# Nanobody variants against a MobA-like NTP transferase domain protein

The target is a MobA-like NTP transferase domain-containing protein from Pseudomonadota.

Target sequence: MTSAAMTSMMSRTAIILVASGLSRRFGRRDKLTANLAGRPLVEHAARAIATLNPLTRVAVCPSGSPAIGEQLIDRFVIAVNKKPKQGLGHSIALGAQIALQFKPDQIMVCMGDMPFIEPWLLEAIAARRANGDADIVHAGGPDRPHPPTIFGPACFEQLAALDGDDGAKALLKSNSLRVVAFSGPAPLLLDVDTRDDLELAHRQIDIRTRYAERREMPAALRVPVPGPRLAHETQIDPATGDPRVRSKALGAG

Starting nanobody, numbered sequentially rather than by an antibody scheme: QVKLQQSGGGLVQPGGSLRLSCAASESLSRVYMMGWYRQAPGNQRELVATINREGGINYADSVKGRFTISRDNAKNTVYLQMNNLEPGDTAVYYCNLFNNSIYTENGAYWGQGTQVTVSS

In silico complex, binder last:
Amino acid sequence: MTSAAMTSMMSRTAIILVASGLSRRFGRRDKLTANLAGRPLVEHAARAIATLNPLTRVAVCPSGSPAIGEQLIDRFVIAVNKKPKQGLGHSIALGAQIALQFKPDQIMVCMGDMPFIEPWLLEAIAARRANGDADIVHAGGPDRPHPPTIFGPACFEQLAALDGDDGAKALLKSNSLRVVAFSGPAPLLLDVDTRDDLELAHRQIDIRTRYAERREMPAALRVPVPGPRLAHETQIDPATGDPRVRSKALGAG
Amino acid sequence: QVKLQQSGGGLVQPGGSLRLSCAASESLSRVYMMGWYRQAPGNQRELVATINREGGINYADSVKGRFTISRDNAKNTVYLQMNNLEPGDTAVYYCNLFNNSIYTENGAYWGQGTQVTVSS
């Protein structure tokens, strides 16, 4: 699949960024504004989505934390969630109700607490569903669905009517829908739920930054990372099948 | 409450051109997404073109290379330039915009529709 063809599939995709599903008393909304490498946590996922040109970008934001909406309003259509305690299903439904007004061919759901999603992953998931007969494609492995998740038209009515804490879990477990696992690289799917997760995310960004600086050095000073994980061609060296991430070769954690 | 007033349209022969306009009652500078949709008799309303605040543009495959969407924020107007029209382009054309706010309910606003008929 070429980059131009992947971009074409995205033009019929509505993307929902869930930034309000955290109605817990410890403030999952506070985590979305927490600093990660100089930006609010939610901005990392938002920036990845904003590099794409989908049919529309919808962000579901809590009314009680306008700072999240202020971060996103220039790049996303805002779906204001006045009832964040009604759970993830309610948040997805609000986003879907707005997204469907644009008549998409498919709807992708992304989570605001996943700072490492990348544009190529989102494009690949969109292309996998659009070029096949799956009703749902998710980024996780066969045994464990994981967002981002993309939904075809058979799901639209149910998406717009979701409620409760389980999100789209019933759709993912349906016997009447074809659900496909994309099996994306696990490091891109890291979500931040705890302070320890946030600290790990800080460390991963720091390692990636130092690796990027070294890639601009002469080739003799770079050490390739062995052993590819086969999830999508654009992440893997097409000639050898080996990943190009030098942090593993340096023993960084 | 945003109101959209459409103009343009009409009867044209195959190969002809039309320019549709959609004027908004409020500034487009706060609008994130605008679009053109069309509906032929017996069909569902389908996407023709969208333009977002960042200048990102999407076209339906059936109109690529023939239609151009644009906006003029100074005139609060979105345009659809339709060239090399074909009989399959016959439809009622609707503009829409999505008003965006973190404080109030959001929603799509639709123009009244304008008929485009491509017939010899």

All structures and changes in binding described here are computed predictions, not measurements.

## N100Q, S101R and T104L

Predicted binding is sharply reduced by these CDR3 swaps, and the variant has no reliable pose. In the parent sequence, N100 hydrogen-bonds to the target backbone at I73, F76 and I78, while S101 and T104 only graze the target. A longer amide may misalign those bonds, but the bulkier neighbors could also be responsible.

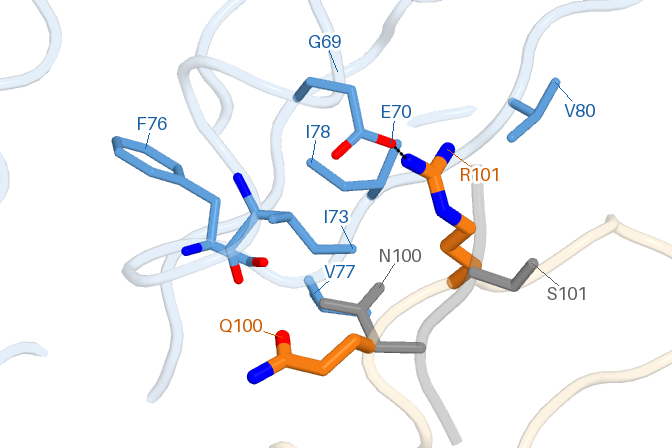
N100Q and S101R near target I73, F76 and I78, with old side chains gray, new ones orange and target residues blue. These views use one predicted model apiece and draw its polar contacts as dashes; a bond that most other predictions lack is treated as absent in the text.

## T50E

This CDR2 swap is far inferior by the score and leaves the binding mode uncertain. T50 lightly touches target L55, so glutamate may bring extra length and an unpaired charge against a nonpolar surface.

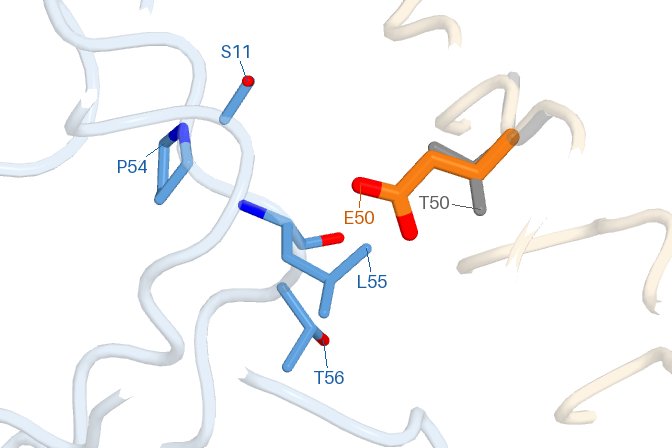
T50E laid onto the parent's pose, near target P54, L55 and T56.

## F98L

With leucine at this CDR3 position, predicted binding is greatly reduced and no dependable complex emerges. F98 rests against target V77, I98 and F102. Leucine is also hydrophobic, which suggests that the patch needs the ring's shape as well.

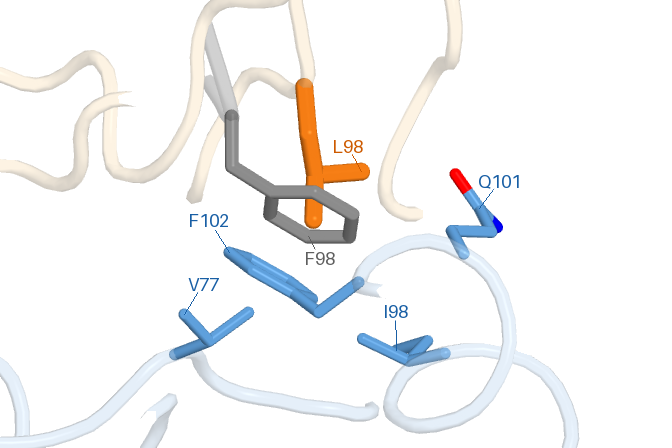
F98L beside target V77, I98 and F102.

## R53K and N106G

Predicted binding is improved, and this variant becomes the parent sequence. In CDR2, lysine keeps arginine's salt bridge to target D74. In CDR3, glycine gives up N106's hydrogen bond to the backbone of target I78, while binder N100 gains packing against target I73. Glycine may let the loop settle closer, though neither swap is tested alone.

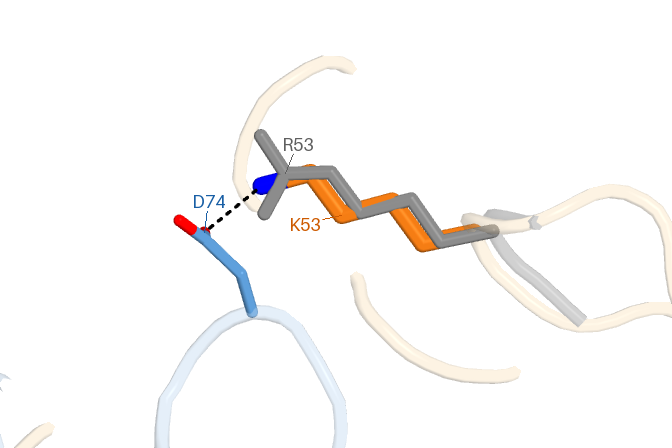
R53K beside target D74.

## S101K, Y103L and T104S

The variant is markedly inferior by the score and cannot be placed reliably. All three CDR3 residues make only light contact in the parent sequence, around target V80. Those contacts do not explain so large a loss, although lysine could crowd the space by target I73 and I78.

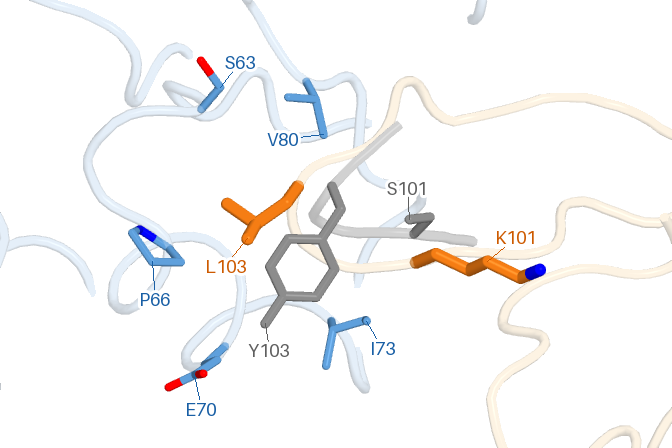
Y103L and S101K near target P66, I73 and V80.

## T50F and S101F

Together these swaps leave predicted binding strongly reduced, without a trustworthy pose. Binder T50 skims target L55, and binder S101 skims target I73, I78 and V80. Phenylalanine suits such neighbors chemically, but one or both sites may lack room for a ring.

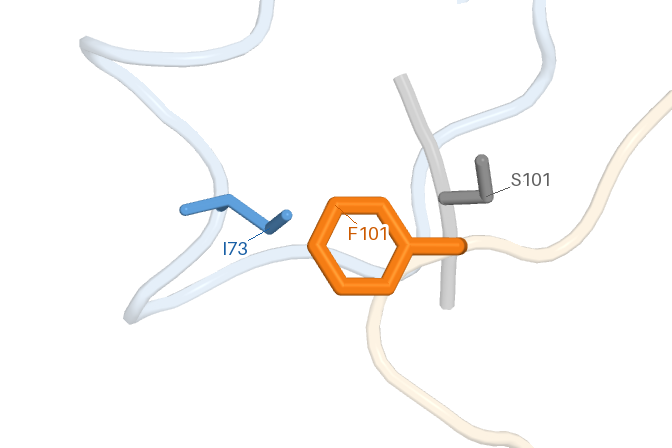
S101F beside target I73.

## E54D, F98T and T104G

Predicted binding is reduced. D54 in CDR2 keeps the salt bridge to target R57, and G104 still brushes target V80. T98 reaches target V77 and F102 but loses I98. In CDR1, Y32 loses its hydrogen bonds to target R57 and the R75 backbone, along with its packing against D74. The cost cannot be assigned to one swap.

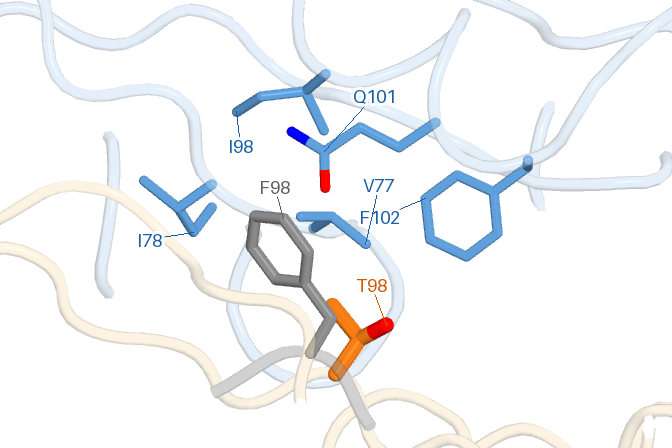
F98T near target V77, I98 and F102.

## F98T

On its own, this swap is inferior by the score. Threonine again touches target V77 and F102 but falls short of I98. Binder I102 gains contact with target P66, and binder G106 forms a backbone hydrogen bond with target I78, apparently without making up for the ring. Leucine fares worse than the smaller threonine, so size alone does not explain this position.

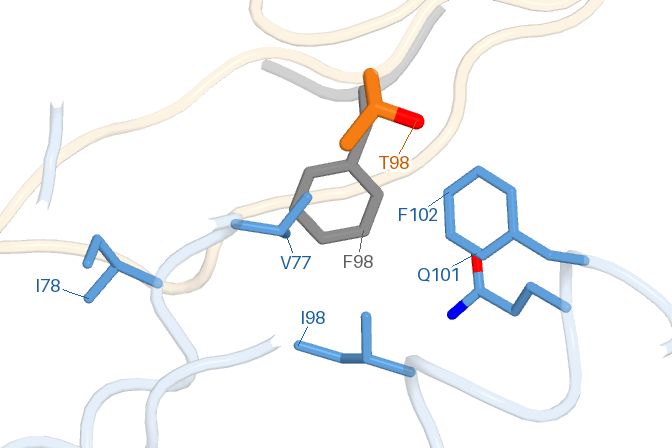
F98T alone, facing target V77, I98 and F102.

## G56D and F98Q

Predicted binding is heavily reduced, and the model settles on no convincing arrangement. G56 in CDR2 lies just within reach of target N53, where aspartate adds a charge. Glutamine replaces F98's ring with a polar group beside a hydrophobic patch. Its likely cost fits the earlier F98 swaps, but G56D may contribute.

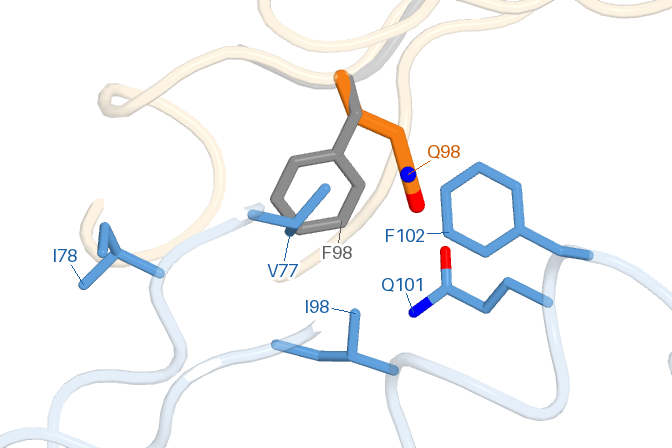
F98Q laid onto the parent's pose, near target V77, I98 and F102.

## G56W and S101A

This pair is inferior by the score. W56 lies against target N53, A101 has no lasting target contact, and the pose shifts. Binder R30 gains salt bridges to target E70 and D74, and binder T50 meets target F102. Meanwhile, binder Y32 loses its bond to the target R75 backbone, and framework Y37 and L47 lose packing against target K103 and L55. The new contacts seem not to repay the displaced ones.

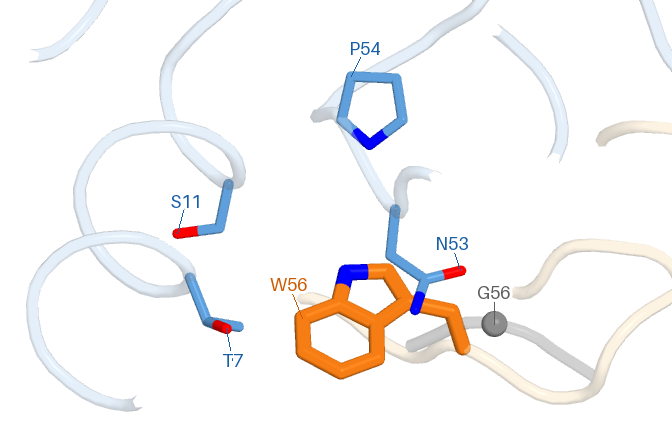
G56W near target S11, N53 and P54.

## I102F

A ring at this CDR3 position leaves predicted binding reduced. Isoleucine sits against target G69, E70 and I73, whereas phenylalanine keeps G69 and turns to P66, I78 and V80. Binder R30 gains a salt bridge to target E70, but Y37 and L47 again lose their packing against target K103 and L55. The added bulk may disturb the fit across the interface.

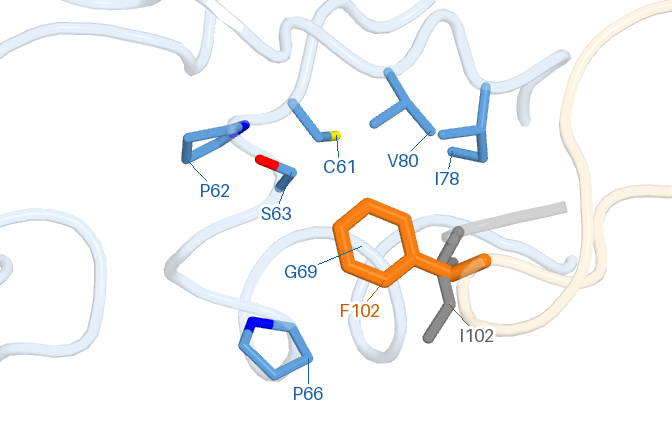
I102F among target P66, G69, I78 and V80.

## N100L

This single swap is far inferior by the score, and the pose becomes unreliable. Leucine is close to asparagine in size but cannot replace its side-chain hydrogen bonds to the target backbone at I73, F76 and I78. The amide therefore appears essential, despite the hydrophobic side chains around it.

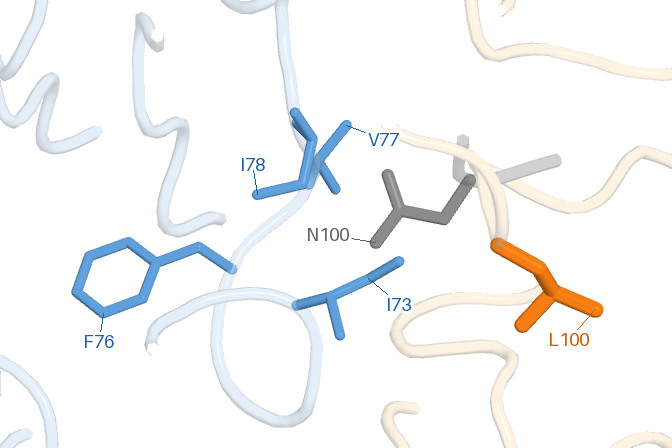
N100L near target I73, F76, V77 and I78.

## M33Q, I57T and E105D

Predicted binding is improved, and all three swaps enter the parent sequence. In CDR1, glutamine keeps methionine's packing against target T56 and F102 and adds hydrogen bonds to T56 and the L55 backbone. In CDR2, T57 only grazes target N53, where I57 made a backbone hydrogen bond. In CDR3, D105 remains a light contact near target V80.

Binder R30 and I102 gain contact with target I73 and P66, while binder Y32 and Y37 lose packing against target V77 and K103. Q33's bonds are a plausible source of the gain, but that swap is not isolated.

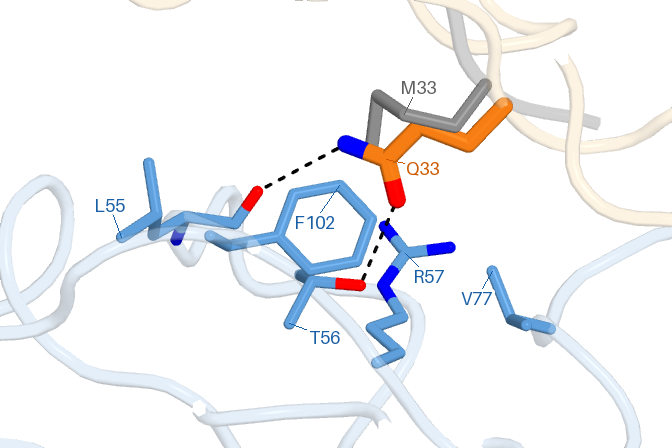
M33Q beside target L55, T56 and F102.

## N99V

Valine here is superior by the score and is carried forward. N99 in CDR3 only brushes target I78, and V99 has no persistent target contact. Binder Y32 and N100 both gain packing against target V77, while binder R30 loses target I73. The effect is probably indirect, perhaps through a β-branched residue steadying the loop between F98 and N100.

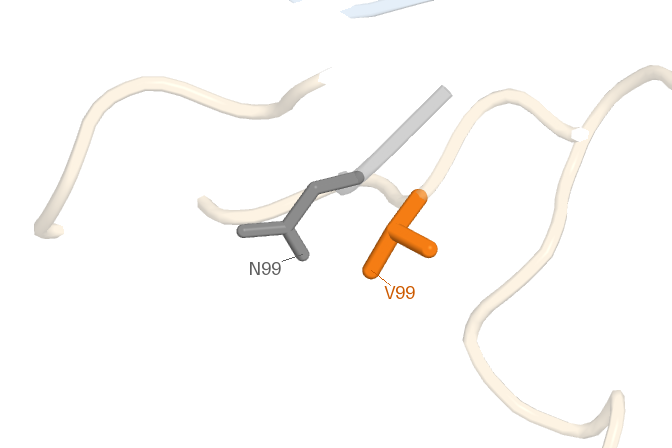
N99V, with no target residue close enough to be drawn.

## K53R, F98T and V99P

With this combination, predicted binding is greatly reduced. Binder R53 retains the salt bridge to target D74, but T98 loses the ring's contacts with target I98 and Q101. P99, like valine, stays clear of the target. Binder Y37 moves from target Q101 to F102 and K103, and binder N58 loses target L55. F98T is already costly alone, and proline may add strain to the loop.

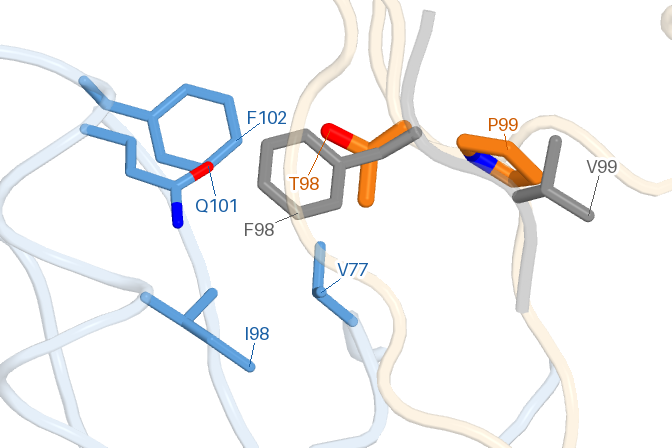
F98T and V99P near target V77, I98, Q101 and F102.

## Y32F, M34A and I102V

Predicted binding is essentially unchanged, and the parent sequence is kept. Binder F32 still covers target D74 through V77 but lacks tyrosine's hydrogen bonds to R57 and the R75 backbone. Neither residue at CDR1 position 34 makes steady contact. V102 keeps target G69 and E70, trading I73 for P66. The ring at 32 may matter more than its hydroxyl, unless the swaps offset one another.

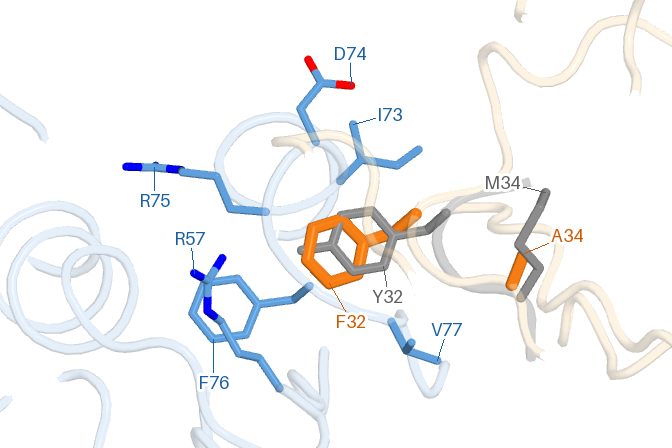
Y32F and M34A, with target R57, D74, R75, F76 and V77.

## E54D

Tested alone, the shorter acid is far inferior by the score. D54 still forms the salt bridge to target R57, and the only contact lost is binder Q33's packing against target T56. Reaching R57 may pull CDR2 out of place, but the contacts do not account for the size of the drop. The earlier variant containing E54D suffers less, in a different background.

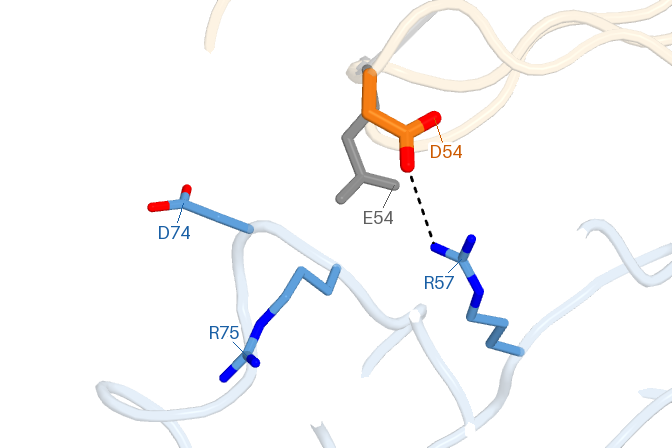
E54D near target R57, D74 and R75.

## The final design and what the target favors

The best design carries M33Q, R53K, I57T, N99V, E105D and N106G. It is far superior to the start by the score, and its interface is predicted with confidence.

Final nanobody: QVKLQQSGGGLVQPGGSLRLSCAASESLSRVYQMGWYRQAPGNQRELVATINKEGGTNYADSVKGRFTISRDNAKNTVYLQMNNLEPGDTAVYYCNLFVNSIYTDGGAYWGQGTQVTVSS

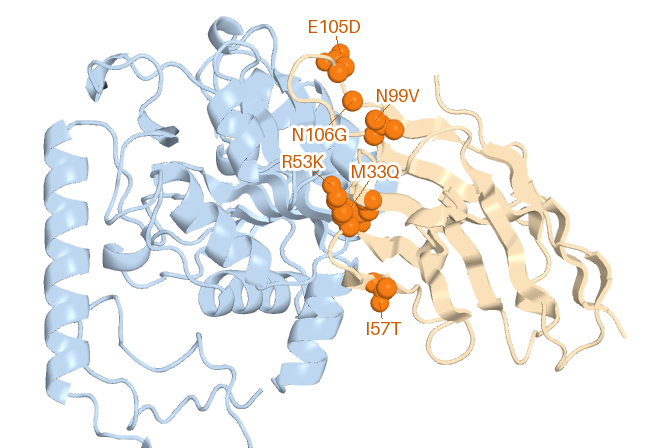
The final complex, with the target pale blue, the binder pale orange and side chains that differ from the start as orange spheres.

The predictions favor two CDR3 anchors: phenylalanine at 98 against target V77, I98, Q101 and F102, and asparagine at 100 bonding to the target backbone at I73, F76 and I78. Valine suits the position between them, and a modest aliphatic side chain at 102 suits target G69 and E70.

In CDR1, they favor an aromatic ring at 32 over target D74 through V77. Glutamine at 33, bonding to target L55 and T56, belongs to a favorable combination. In CDR2, they favor a positive charge at 53 for target D74 and the full reach of glutamate at 54 for target R57.

The predictions argue against replacing either anchor, shortening E54, placing glutamate at 50 or putting a ring at 102. Bulky or charged residues at 56 and 101 also look risky, though they appear only in combinations. Against this target, an added contact seems useful only when the rest of the interface stays well seated.